A proline sits just past the end of a helix on the target, an HMA domain-containing protein from Micrococcales. Its nonpolar ring lies among exposed backbone carbonyls, an arginine and several acidic side chains, and this is the surface that the starting nanobody faces. Every structure and every verdict on binding here comes from computation, not experiment.

Target sequence: MDDTALLVDGMTCVHCERAVTAELERLPQVEGVEADATSGRVRVLHSAPLNPAVVAEAIADAGYTLRSSAERPRG

Starting nanobody: QVQLVESGGGLVQAGGSLRLSCAASGYTDSLNVMGWYRQAPGKERELVAGISFTRDYIYYADSVKGRFTISRDNAKNTVYLQMNSLKPEDTAVYYCAARDSSSARFSYWGQGTQVTVSS

Computed backbone of the complex, before any changes:
Amino acid sequence: MDDTALLVDGMTCVHCERAVTAELERLPQVEGVEADATSGRVRVLHSAPLNPAVVAEAIADAGYTLRSSAERPRG
Amino acid sequence: QVQLVESGGGLVQAGGSLRLSCAASGYTDSLNVMGWYRQAPGKERELVAGISFTRDYIYYADSVKGRFTISRDNAKNTVYLQMNSLKPEDTAVYYCAARDSSSARFSYWGQGTQVTVSS
């Protein structure tokens, strides 16, 4: 079980937190999400590695933007 | 509530192919992810591939990318794992698993089907 921290732009309220959480929980390897709209930080508990491109897609599907993280993909 | 029945396992020579099926019965509207785990003797259970029901999110373990394909039959509550270019290292019991929207963890599990790849 691994823990990954993301920084998400555009979250402004608790409804935003729920939208981000619901979308990330659709990813098969995700087992928990803790989103904080105040800081824009999202913690993701996962049983297998996250694909940064798919995570960015999920955040975009929720209506927000994934900011580069400490684990930014190359390229 | 939900029963998962796997099929398609067996013995195959290296380089061969197998197709696993997992049929969900008693299906509820709340299932949102299905996937395949595997466990070899003496190793931890590993998520091999997963597919979401309401989006096109798909996961593959690095060790199987390009060789395995997960798919879902929209007309049936059935998920498939096409396993090509099989290697002895793929030998394991393969488990189908499903998760509904009320839980962040897989709650429904099949009985497992043995896949054995001989060299």

Residues are numbered sequentially along each chain, not by an antibody scheme. Each mutant is made from the baseline, the best design so far, and its swaps carry forward only if it becomes the new baseline.

## Mutant 1: Y57F, R99T, A104L

Y57F removes the hydroxyl from binder Tyr57, which hydrogen-bonds to target Glu23 and Asp61. R99T shortens an arginine bonded to the target backbone at Glu25 and Leu27, and A104L enlarges an alanine resting on target Glu31. Set against the baseline, this mutant is predicted to be a far weaker binder. It finds no reliable pose. Lost hydrogen bonds are a plausible cause, though the swaps cannot be judged separately.

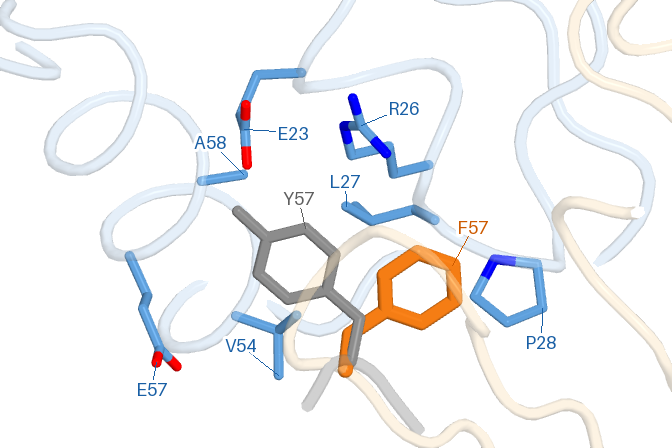
Y57F laid onto the earlier pose near target Glu23, Arg26 and Leu27, with the old side chain gray, the new one orange and target residues blue. The close-ups each come from a single predicted structure, whose polar contacts are dashed; the text counts only contacts that most of the models share.

## Mutant 2: T54K, Y57I

T54K replaces a CDR2 threonine hydrogen-bonded to target Arg26, while Y57I removes the ring lying against target Arg26, Leu27, Glu57 and Ala58. The mutant behaves in the model as a severely compromised binder, with no settled placement. Isoleucine cannot supply tyrosine's hydrogen bonds, and lysine may repel Arg26.

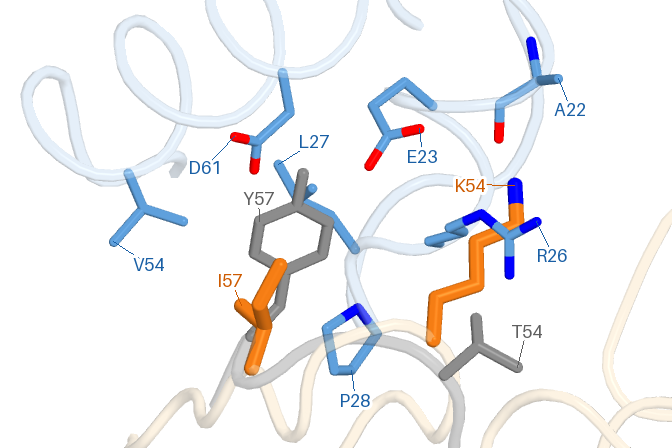
Y57I and T54K laid onto the earlier pose, near target Glu23, Arg26 and Asp61.

## Mutant 3: G50R

Binder Gly50, in CDR2, only grazes target Pro28. Under G50R, predicted affinity falls steeply, and no convincing complex forms. Since this swap stands alone, it suggests that there is no room for a long, charged side chain where the proline approaches.

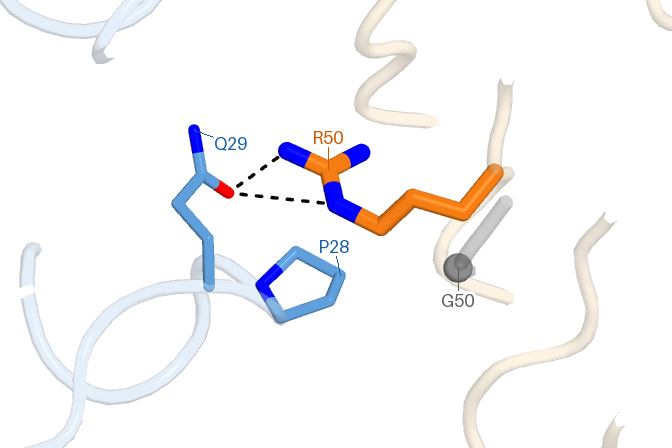
G50R beside target Pro28 and Gln29.

## Mutant 4: S30G, S52I, A104P

S30G alters a CDR1 serine with no steady contact, S52I one that skims target Arg26 and Pro28, and A104P the alanine against target Glu31. Computed affinity is greatly diminished versus the baseline. No dependable pose shows why, but isoleucine may crowd the interface, or proline may distort CDR3.

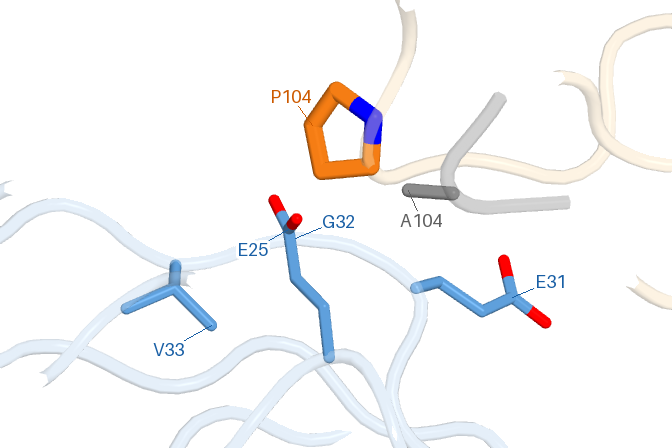
A104P near target Glu25, Glu31 and Gly32.

## Mutant 5: D29S, S101Y

D29S in CDR1 and S101Y in CDR3 both replace residues without steady target contacts. Compared with the baseline, the mutant is a stronger predicted binder, and it becomes the new baseline. Binder Tyr101 hydrogen-bonds to target Arg26, while Ser29 stays out of contact. Binder Leu47 also settles against target Pro28, and binder Ser52 against Arg26. Tyrosine's reach may help, as may removing a negative charge from a binder facing an acidic target.

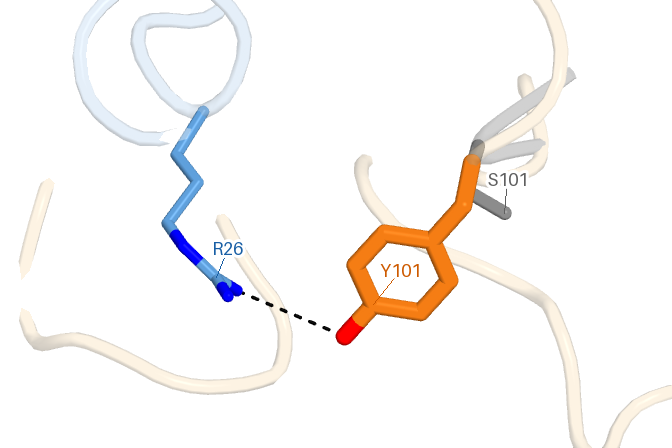
S101Y beside target Arg26.

## Mutant 6: T54I, Y101E

T54I and Y101E each replace a residue hydrogen-bonded to target Arg26. The result is modelled as a much poorer binder. Binder Ile54 still leans on the arginine without bonding to it, Glu101 makes no lasting contact, and the packing just gained by Leu47 and Ser52 disappears. Losing these polar partners of Arg26 together may loosen the surrounding fit.

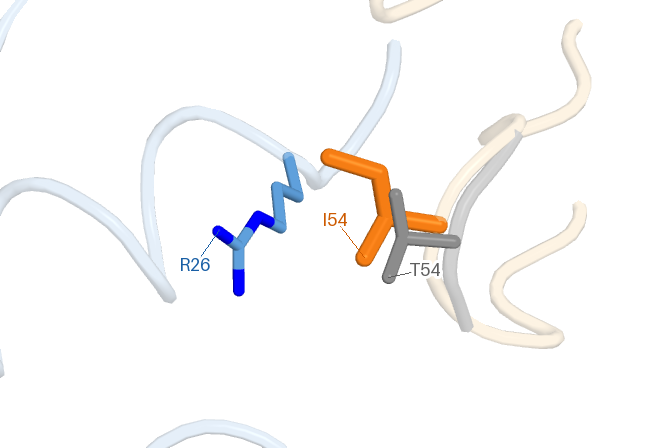
T54I beside target Arg26.

## Mutant 7: G50F, I51Y

G50F and I51Y put aromatic rings at adjacent CDR2 positions that lightly brush target Pro28. With these swaps, expected affinity drops sharply, and no trustworthy pose emerges. Crowding at position 50 would agree with G50R, although Tyr51 could also disturb the nanobody's own packing.

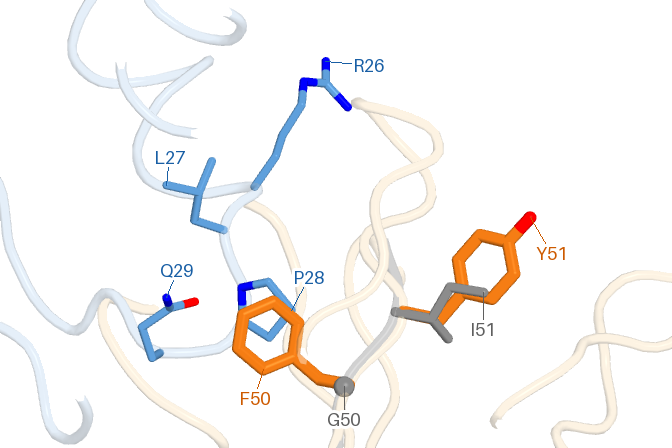
G50F and I51Y laid onto the earlier pose, near target Arg26, Pro28 and Gln29.

## Mutant 8: R99K

R99K keeps the charge of binder Arg99, which in this baseline hydrogen-bonds to the target backbone at Glu25, Leu27 and Pro28. Predicted affinity is improved, and the mutant becomes the baseline. Lys99 keeps those bonds, adds one to the backbone of target Val30 and lies against Pro28. Binder Arg105 gains packing with target Glu31, though Tyr57 loses its packing with target Glu23. Carbonyls at the end of a helix attract cations, and lysine's compact ammonium group may fit this cluster better than arginine's broad guanidinium.

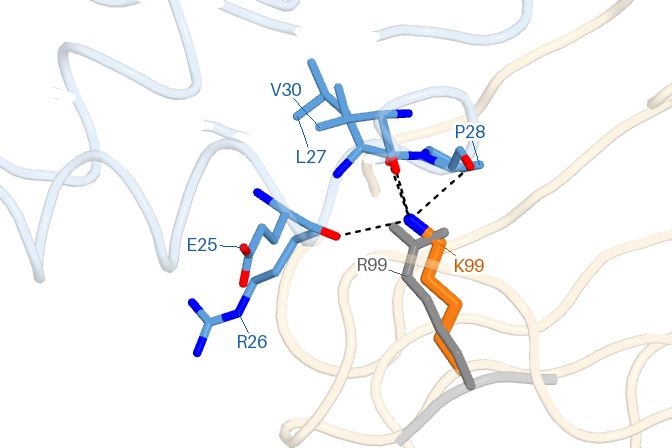
R99K among target Glu25, Leu27, Pro28 and Val30.

## Mutant 9: N32S, D56G, Y101S

N32S shortens a residue that skims target Glu25 and Arg26, D56G removes a side chain without steady contact, and Y101S replaces a tyrosine that now only grazes Arg26. Set against the baseline, the mutant is predicted to be a roughly equivalent binder, and it is not kept. None of the new residues holds a contact, while binder Arg55 gains a hydrogen bond to the backbone of target Asp61. Tyr101 appears dispensable in this combination.

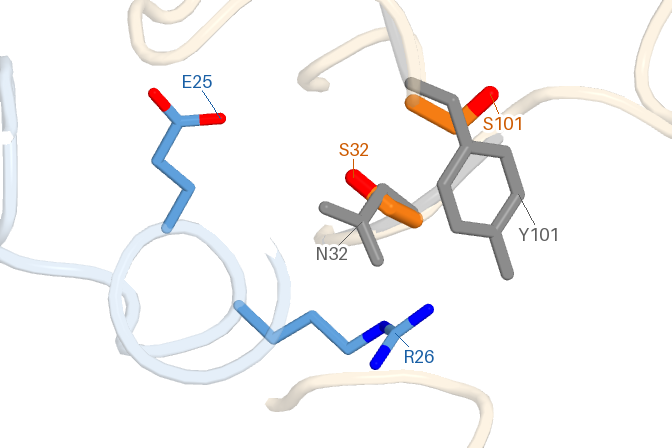
N32S and Y101S near target Glu25 and Arg26.

## Mutant 10: S29D, V33Y, F106P

S29D restores an aspartate at a position out of contact. V33Y enlarges a valine seated on target Arg26 and Pro28, and F106P replaces a ring at the fringe of Pro28. The mutant behaves computationally as a badly weakened binder, without a well-defined pose. Tyrosine may overfill the valine's space, and proline may bend CDR3.

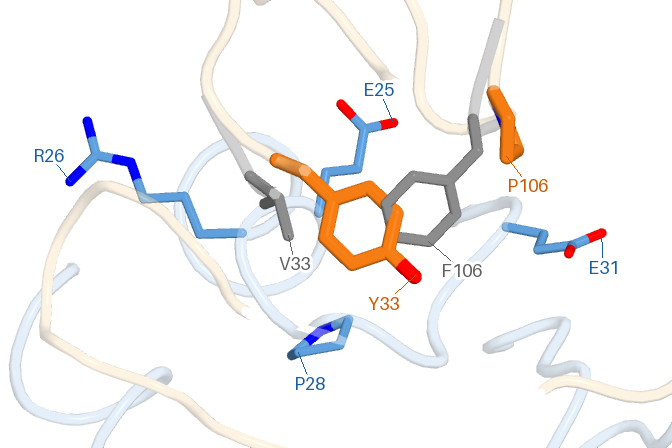
V33Y and F106P near target Arg26, Pro28 and Glu31.

## Mutant 11: S52D, R55L, R105K

S52D changes the serine against target Arg26. R55L and R105K replace arginines salt-bridged to target Glu23 and Glu31, respectively. Under these swaps, predicted affinity goes down. Binder Asp52 forms a salt bridge with Arg26, but Leu55 loses touch with the target, and Lys105 meets Glu31 without a bridge. The new ion pair apparently does not repay those given up.

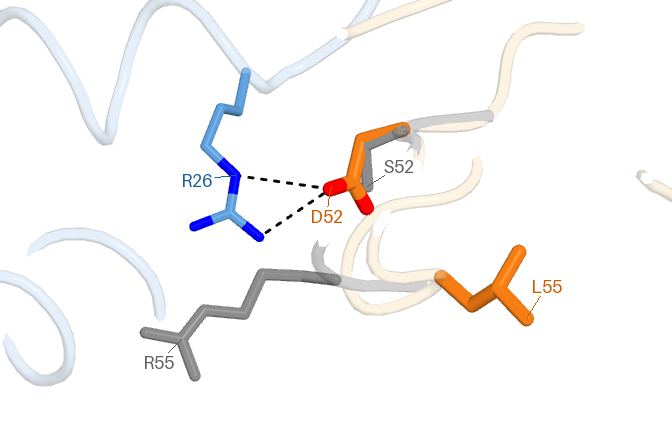
R55L and S52D near target Arg26, with the old binder laid onto the new pose.

## Mutant 12: R55K, Y59W

R55K changes the arginine paired with target Glu23, and Y59W enlarges a ring lying on target Pro28, Gln29 and Ala48. Modelled affinity is much diminished. Binder Lys55 pairs with target Glu57 and Asp61 instead, while Trp59 keeps the old packing and hydrogen-bonds to the backbone of target Pro49. These contacts look reasonable and do not explain so large a loss, though leaving Glu23 may contribute.

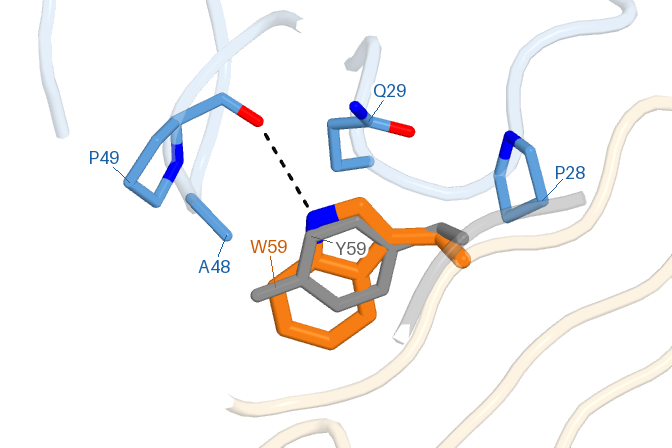
Y59W near target Pro28, Gln29, Ala48 and Pro49.

## Mutant 13: S52G, K99V

S52G removes a side chain touching target Arg26, and K99V replaces the lysine bonded to the target's backbone carbonyls. Next to the baseline, this is a far weaker predicted binder, and its placement is uncertain. Valine has neither the reach nor the donor group to serve the carbonyls, a likely cause, although the glycine may share the blame.

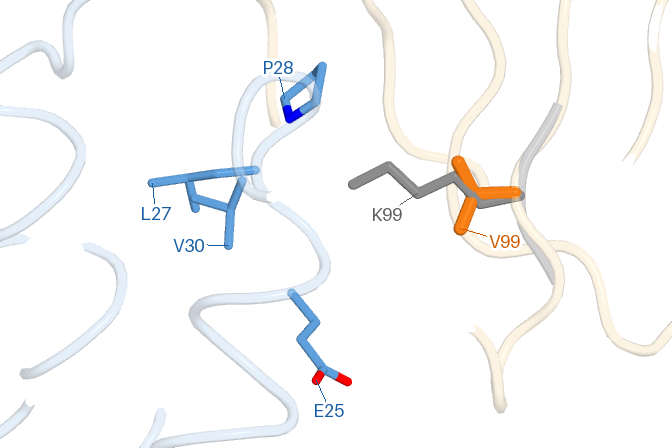
K99V laid onto the earlier pose, near target Glu25, Leu27, Pro28 and Val30.

## Mutant 14: N32D, V33Y, Y101R

N32D and Y101R put charges at positions that just reach target Arg26, and V33Y again enlarges the valine on Arg26 and Pro28. The mutant is modelled as a heavily compromised binder with no credible pose. Both mutants carrying V33Y fare alike, which points to crowding at binder position 33 without isolating it.

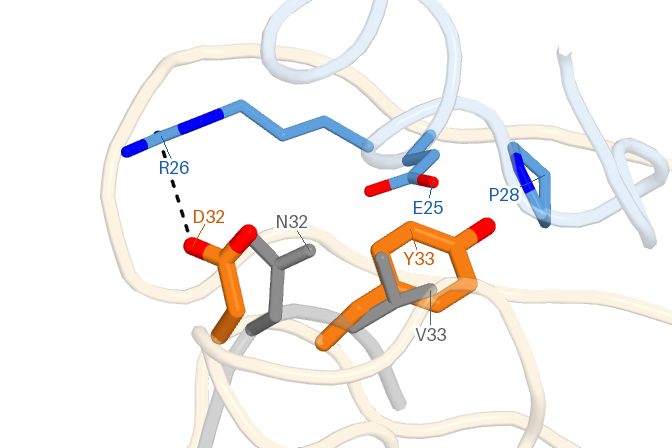
V33Y and N32D near target Glu25, Arg26 and Pro28.

## Mutant 15: Y57L

Binder Tyr57 hydrogen-bonds to target Glu23 and Asp61 and lies across Arg26, Leu27, Glu57 and Ala58. Under Y57L alone, computed affinity plunges. Leucine makes only glancing contacts, and even the salt bridge from binder Arg105 to target Glu31 is lost. Hydrophobicity alone seems insufficient here: tyrosine offers both a flat face for packing and a polar tip for the acids.

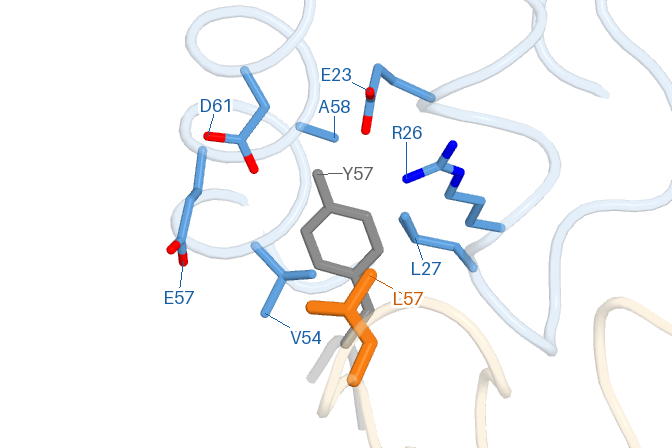
Y57L among target Glu23, Arg26, Leu27, Val54 and Asp61.

## Mutant 16: A104M

A104M lengthens the CDR3 alanine resting on target Glu25 and Glu31. Predicted affinity is retained at about the same level, and the baseline stands. Methionine extends the packing to target Gly32 and Val33. However, binder Thr54 loses its bond to target Arg26, and Lys99 loses its bond to target Glu25 and its packing with Pro28. The gains and losses may simply cancel.

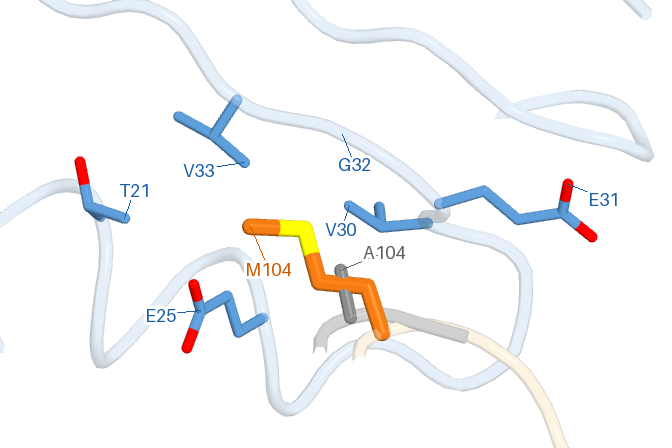
A104M near target Glu25, Glu31, Gly32 and Val33.

## Mutant 17: N32S, S52A, F53L

N32S trims the asparagine skimming target Glu25 and Arg26, S52A takes the hydroxyl from the serine against Arg26, and F53L replaces a ring with no steady contact. Set against the baseline, the mutant is predicted to bind more strongly, and all three swaps carry forward. Binder Ala52 only brushes Arg26, and Ser32 and Leu53 hold no contacts. Binder Arg55 shifts its packing from target Asp61 to Arg26, while Thr54 loses its hydrogen bond. The contacts do not clearly explain the gain.

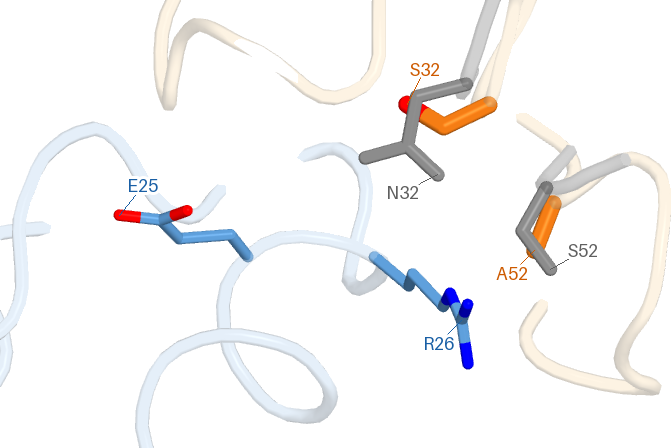
S52A and N32S near target Glu25 and Arg26.

## Mutant 18: G50L, Y101F

G50L adds a side chain where glycine grazes target Pro28, and Y101F removes the hydroxyl from a ring at the edge of target Arg26. The mutant behaves in prediction as a far poorer binder and lacks a reliable pose. Tyr101 seemed dispensable in mutant 9, so bulk at position 50 is the likelier cause.

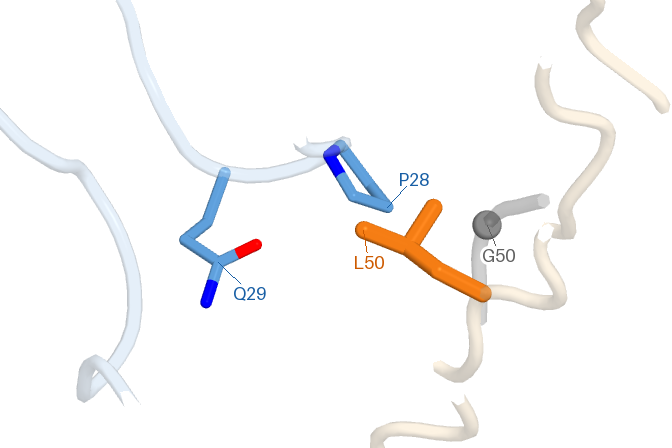
G50L beside target Pro28 and Gln29.

## Mutant 19: K99R

K99R restores arginine where binder Lys99 bonds to the target backbone at Glu25, Leu27, Pro28 and Val30. Under this reversal, predicted affinity goes down. Arginine makes the same contacts, but binder Arg105 no longer packs against target Glu31, nor binder Phe106 against target Pro28. Lysine's advantage may therefore lie in letting the rest of CDR3 sit closely.

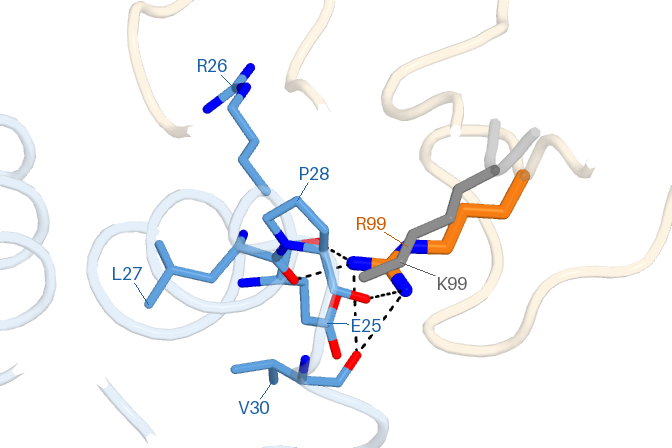
K99R among target Glu25, Leu27, Pro28 and Val30.

## What the target asks of a binder

The best design is mutant 17, which carries D29S, N32S, S52A, F53L, R99K and S101Y. It is predicted to bind far better than the starting nanobody, with moderate confidence in the modelled interface.

Final sequence: QVQLVESGGGLVQAGGSLRLSCAASGYTSSLSVMGWYRQAPGKERELVAGIALTRDYIYYADSVKGRFTISRDNAKNTVYLQMNSLKPEDTAVYYCAAKDYSSARFSYWGQGTQVTVSS

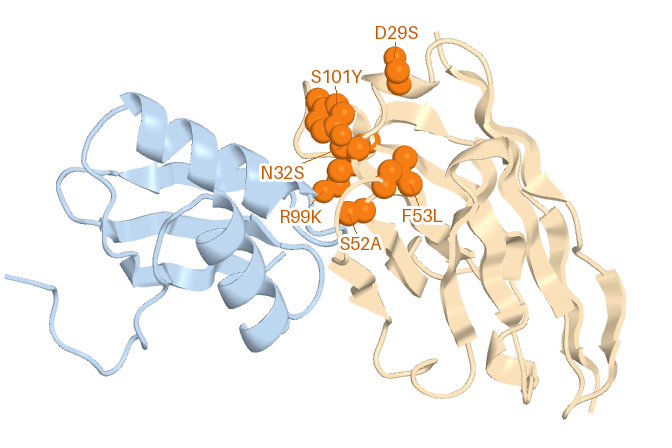
The final complex, with the target pale blue, the binder pale orange and side chains that differ from the start as orange spheres.

The predictions favor two anchors, each supported by single swaps. Binder position 57 calls for tyrosine, with its ring against the target's helices and its hydroxyl between Glu23 and Asp61. Position 99 prefers lysine to arginine among the target's backbone carbonyls from Glu25 to Val30.

Around target Pro28, the favored design fits closely through binder Val33, Leu47, Tyr59 and Phe106, with glycine left at position 50. On the flanks it keeps Arg55 for target Glu23 and Asp61, and Arg105 for target Glu31, although the evidence for these arginines comes from combined swaps. A small residue suits binder position 52, while positions 101 and 104 allow some variety.

The predictions argue against bulk at binder position 50 and probably 33, against stripping the polar groups from positions 57 and 99, and against trading the flanking salt bridges for one with target Arg26. Added contacts are no guarantee of better predicted binding, particularly when they come at the expense of those already in place.